Our starting design is a nanobody, set against a GNAT acetyltransferase domain-containing protein from Thermoactinomycetaceae.

The target sequence: MTSIHLSLDLTQTTLSTPPSMDPNYYFFALSSEEDSEKNRKMLYELVREGVLDDPGHKSGDFETYHDFINNIYYKHYWKHRETTFLASHHGKWIGLTTLTVNGNKAHNGLTVVTKEHRGFGIATALKQKMILVCLEKGIQSISTHVASTNDPMLSINRKLGFIKTP

The starting nanobody: QVQLVESGGGLVQAGGSLRLSCAASGFTVSKAVTWWYRQAPGKEREWVAAIASKGGRTWYADSVKGRFTISRDNAKNTVYLQMNSLKPEDTAVYYCNVLDLSNIDNLNDYWGQGTQVTVSA

Residues are numbered sequentially along each chain, not by an antibody scheme. Every structure and outcome here comes from prediction, and nobody has measured binding.

The nanobody's CDR3 lies along the target strand Y26 to A29, pairing backbones through its own I104 and L107. Binder W35, S53 and L101 meet the target helix bearing L132 and E136, while binder Y37, W47, R57 and W59 face the target loop from L10 to T17.

We begin with K54R/L101V/N108Y, and the bottom line is much poorer predicted binding. In the parent, meaning the best design so far, binder K54 grazes target E136, L101 rests against target L132 and E136, and N108 hydrogen-bonds to the backbone of target F27. The variant has no reliable placement, so we cannot single out a mutation.

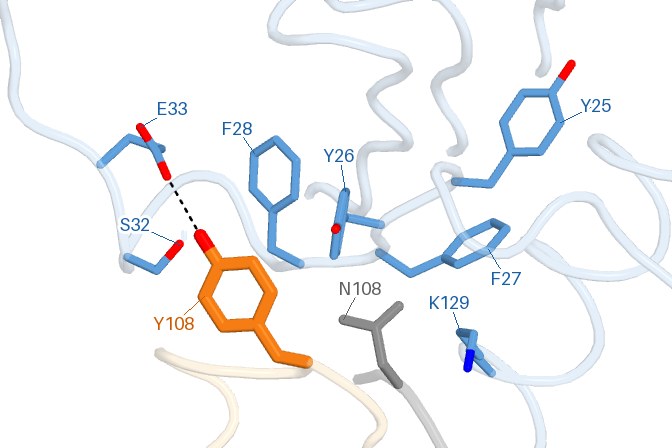
N108Y near target Y26 and F27, with the old side chain gray, the new one orange and target residues blue. Only one of the repeated predictions is pictured each time, with dashes for its possible hydrogen bonds; some don't hold up in repeat predictions, and the text doesn't count them.

Trial 2 is S53T/L107E/N108Q, and the modelled hold is far looser, with no dependable pose. Binder L107 had been nestled among target F27, F28 and F85. A charge would plausibly be unwelcome among those rings, but the other mutations also alter hydrogen-bonding residues.

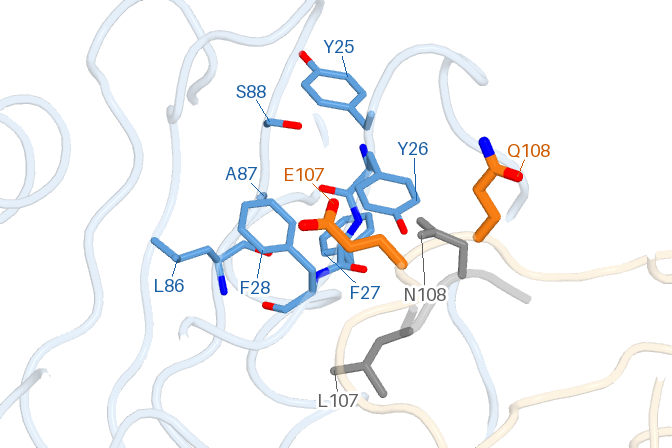
L107E/N108Q laid onto the parent's pose, near target Y26, F27 and F28.

Relative to the parent, N106L is predicted to strongly disfavor the complex. Binder N106 leans on target Y26, and with leucine the docking becomes uncertain. That contact doesn't explain the loss; perhaps asparagine supports a CDR3 backbone shape that leucine adopts less readily.

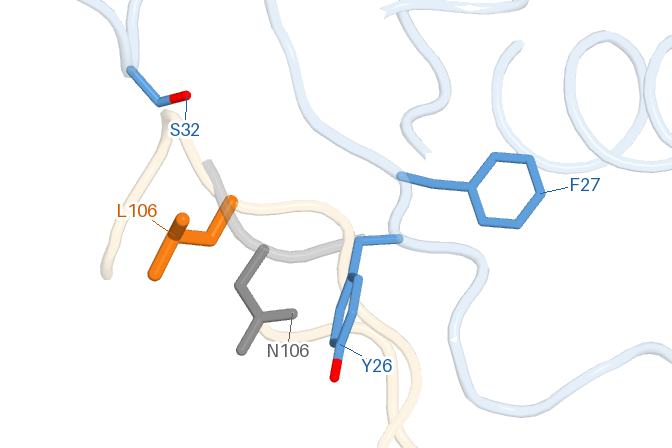
N106L beside target Y26, F27 and S32.

For S53R, computed affinity declines. In CDR2, the serine's hydrogen bond to target E136 gives way to a salt bridge, and binder Y37 picks up target P18. That sounds attractive, but this spot may be too cramped for a long side chain.

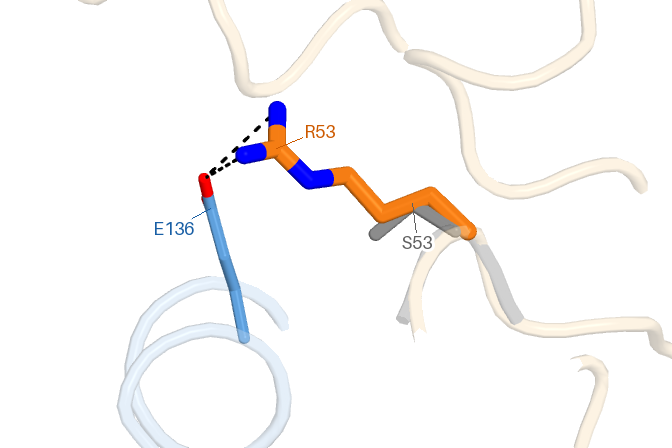
S53R beside target E136.

Trial 5 tests R57D/N106Q/L107R, and the predicted outcome is a large loss of affinity. It replaces the arginine that bonds to the backbone of target L10 and T11, changes the neighbor of target Y26, and charges the aromatic-facing binder position 107. Any of these could account for the unsettled pose.

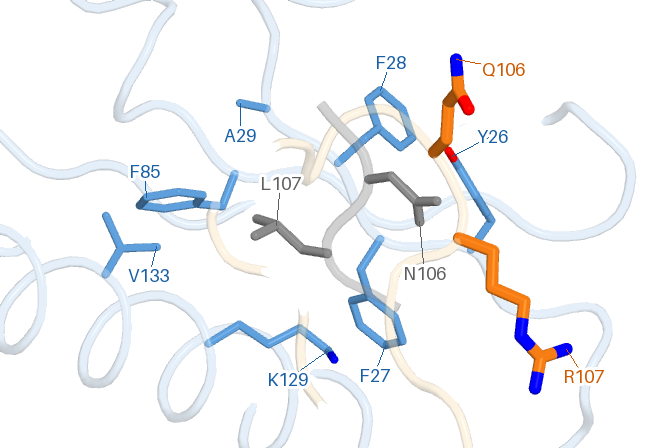
L107R/N106Q laid onto the parent's pose, near target Y26, F27, F28 and F85.

If the binder takes on N97Y/L99R/I104S, its engagement is expected to be severely impaired. Binder N97 has no steady target contact, L99 just brushes target K129 and L132, and I104 lies against target A29 and E82. Serine offers less nonpolar surface and arginine may repel the lysine, but with no trustworthy pose these remain guesses.

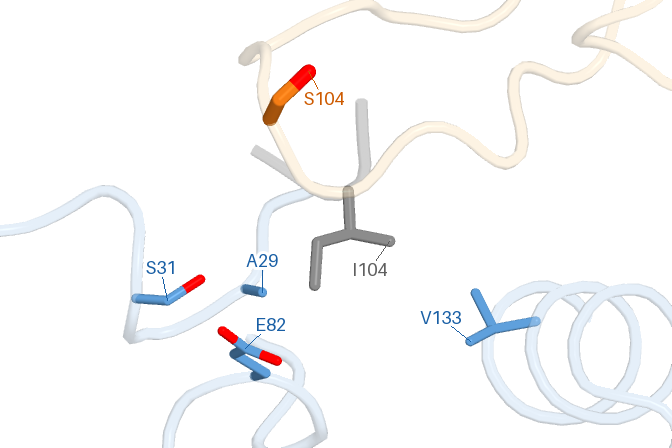
I104S laid onto the parent's pose, near target A29 and E82.

With S53G/D105E/N108G, the bottom line is poorer predicted binding. In the parent, these side chains meet target E136, S32 and the Y26–F27 pair, respectively. Glycine at binder 108 could also make CDR3 floppier, though the variant's placement is too uncertain to tell.

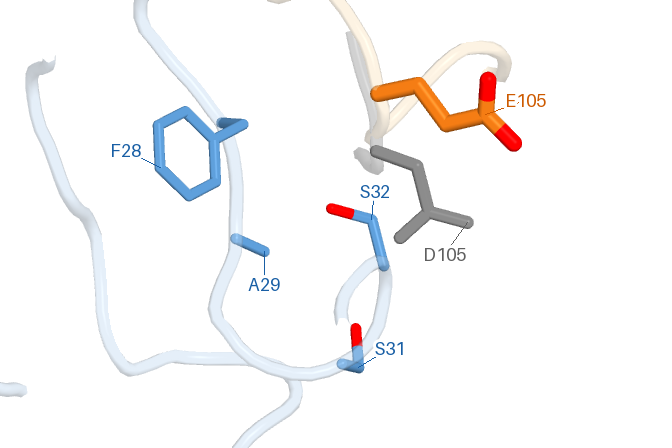
D105E near target F28, A29 and S32.

Next comes L99I/I104D/N108Y, and the modelled grip is much looser, again without a credible pose. Aspartate at binder 104 would put like charges together near target E82, and tyrosine lacks the amide with which binder N108 bonds to the target strand. Neither effect is isolated.

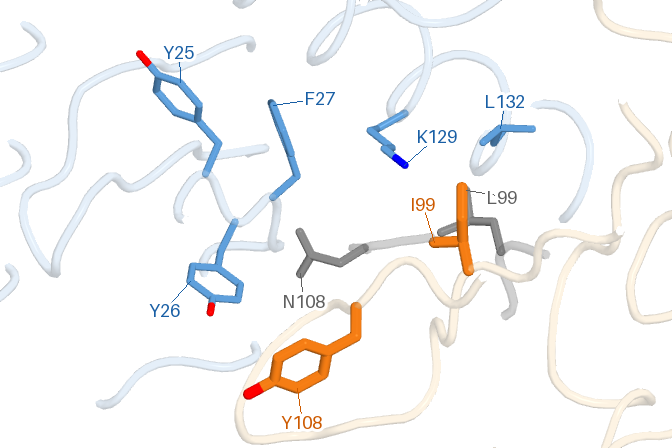
N108Y/L99I near target Y26, F27, K129 and L132.

L101M seems to leave predicted complex formation about where it was. Methionine keeps the leucine's contacts with target L132 and E136 and reaches V133, while binder N108 adds a bond to the backbone of target Y25. The extra contacts bring no clear benefit, so we keep leucine.

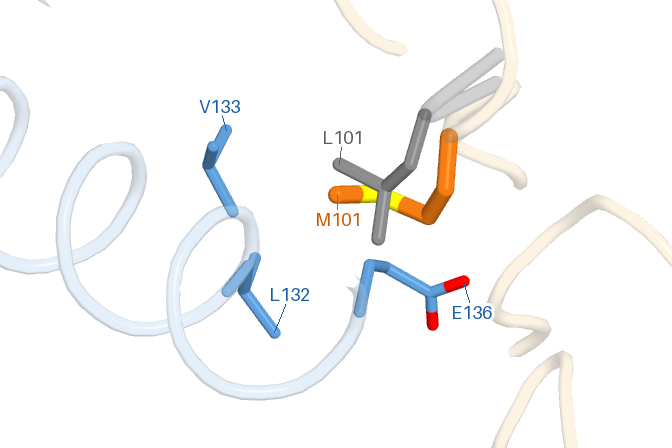
L101M against target L132, V133 and E136.

At the same position, L101N gives a steep decline in computed affinity, and the pose becomes unreliable. Asparagine is close to leucine in size, but polar. Taken with methionine, this suggests that the helix face around target L132 wants a sizeable hydrophobic partner.

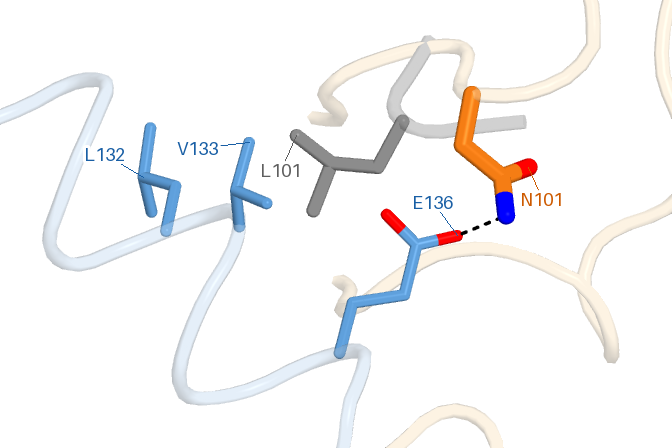
L101N near target L132, V133 and E136.

Trial 11 is S53G alone, and the prediction is a gain of affinity. The serine's hydrogen bond to target E136 disappears, but the backbone of binder K54 now bonds to that glutamate. Binder W35 also reaches target L15, and binder L101 reaches target V133. Removing the side chain probably lets CDR2 settle closer, which fits arginine's result and points to the CDR3 mutations as the trouble in trial 7. This becomes the parent.

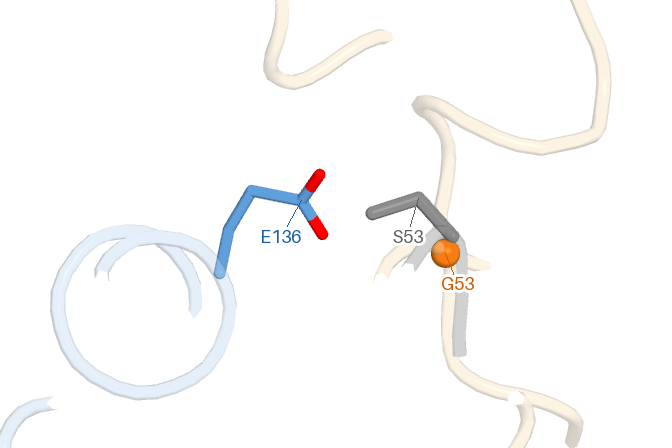
S53G beside target E136.

Should this parent take on L99D, its engagement is expected to be badly impaired. The leucine only skims target K129 and L132, yet with aspartate no convincing pose emerges, despite the nearby lysine. Such light contacts explain little; the leucine may help support CDR3, or a charge may be costly to bury here.

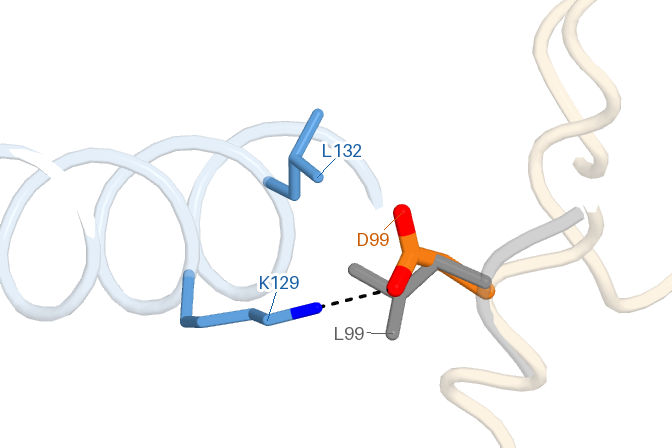
L99D near target K129 and L132.

The bottom line on W59D is improved predicted binding. The CDR2 tryptophan bonds to the backbone of target T13 and lies against T14 and L15, whereas aspartate bonds to the backbone of L15 and still touches that residue. Binder W35 trades its packing against target L15 for a backbone bond there, binder W47 meets target S16, and binder A50 meets target L15. A smaller polar residue seems to let the target loop reseat, and we carry it forward.

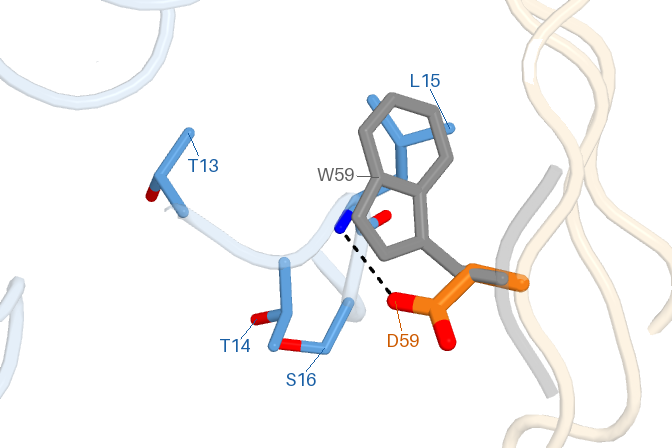
W59D beside target T13, T14, L15 and S16.

Now L107M, where the modelled hold is looser. Methionine keeps the backbone bonds and the contacts with target F27, F28 and F85, and adds packing against K129. Binder N108 gains a bond to target Y25 but stops packing against F27, and binder L101 loses target V133. Branched leucine may simply fit these rings better than a flexible chain.

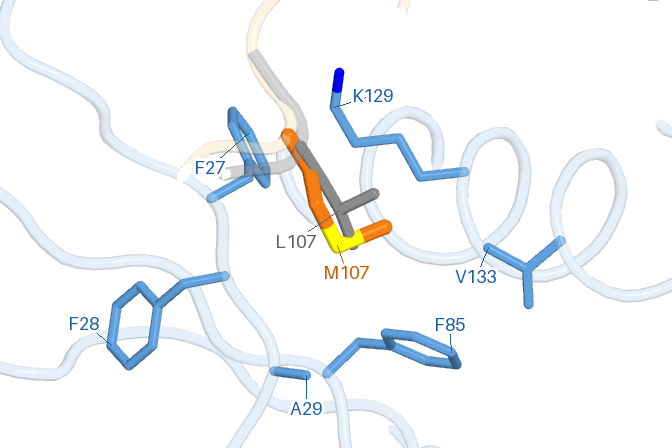
L107M among target F27, F28, F85 and K129.

Against the parent, K54R/I104L/D105A is predicted to favor the complex. Binder R54 keeps the backbone bond to target E136 and extends to K137 and G138, at the helix end. Binder L104 preserves isoleucine's contacts with target A29 and E82. Binder A105 gives up aspartate's contact with target S32 and makes a backbone bond to target Y26, while binder N108 exchanges packing against target F27 for a bond to Y25. We can't divide the credit, and all three go forward.

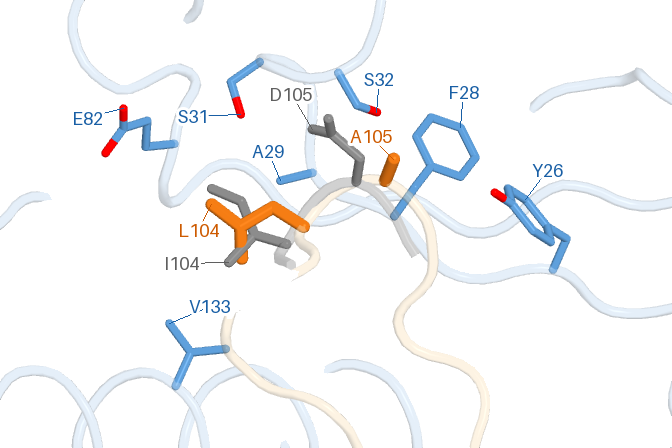
I104L/D105A near target Y26, A29, S32 and E82.

For R57L/L101V/A105L, computed affinity falls sharply. Leucine at binder 57 loses the arginine's bonds to the backbone of target L10 and T13, touching L15 instead. Binder V101 retains its helix contacts, while binder L105 swaps the bond to target Y26 for contact with S32. The lost hydrogen bonds are plausible causes, though valine's shorter reach may also matter.

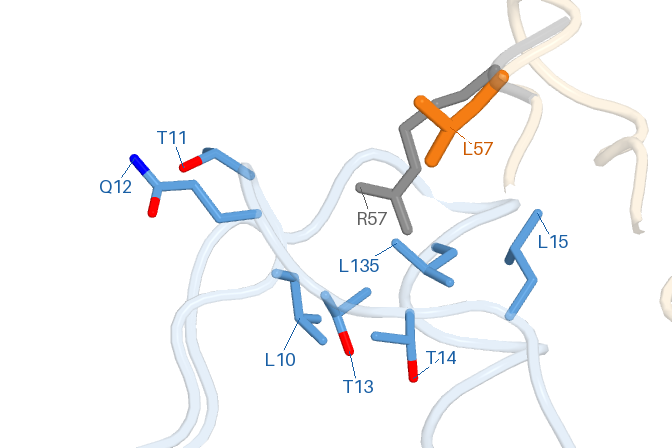
R57L near target L10, T13 and L15.

Trial 17 is R57K, and the predicted outcome is essentially no change in affinity. Lysine keeps the bond to the backbone of target T13, but loses the packing there and the bond to L10. A long, positive hydrogen-bond donor appears sufficient, and the parent keeps its arginine.

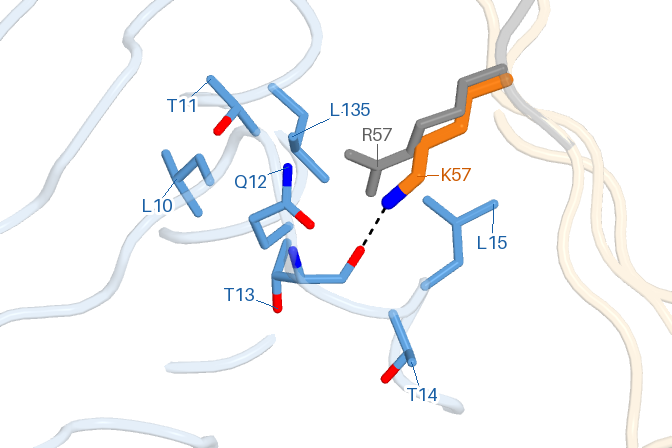
R57K near target L10 and T13.

The best design overall is therefore that of trial 15, carrying S53G/K54R/W59D/I104L/D105A. It has a confidently modelled interface and is predicted to bind far better than the start.

Its sequence: QVQLVESGGGLVQAGGSLRLSCAASGFTVSKAVTWWYRQAPGKEREWVAAIAGRGGRTDYADSVKGRFTISRDNAKNTVYLQMNSLKPEDTAVYYCNVLDLSNLANLNDYWGQGTQVTVSA

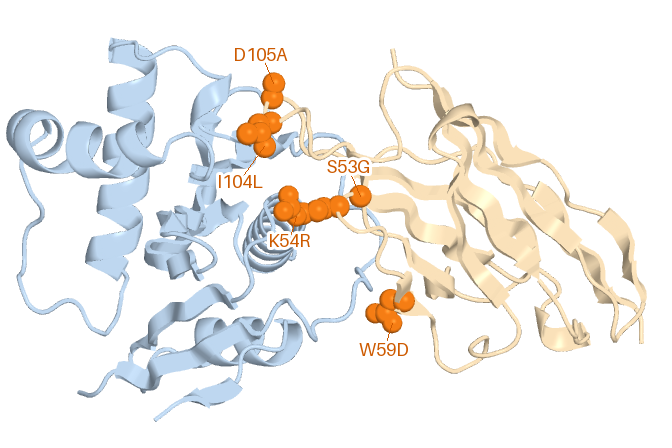
The final complex, with the target pale blue, the binder pale orange and side chains that differ from the start as orange spheres.

So what does this target want? The predictions favor a CDR3 that pairs with the target strand from Y26 to A29. On the binder, that means leucine at 107 among the target's phenylalanines, a branched hydrophobic residue at 104, and asparagine retained at 106 and 108, though 104 and 108 were only changed alongside other positions. Against the target helix, they favor leucine or methionine at binder 101 and glycine at 53. Along the target loop, they favor partners for its backbone: tryptophan at binder 35, arginine or lysine at 57, and aspartate at 59. Binder R54 and A105 belong to the best design, with their separate worth unknown.

The predictions discourage a polar residue at binder 101, an acid at 99, leucine at 106 and bulk at 53, even when it brings a salt bridge. Charges at binder 104 and 107 look risky too, on the weaker evidence of combined mutations.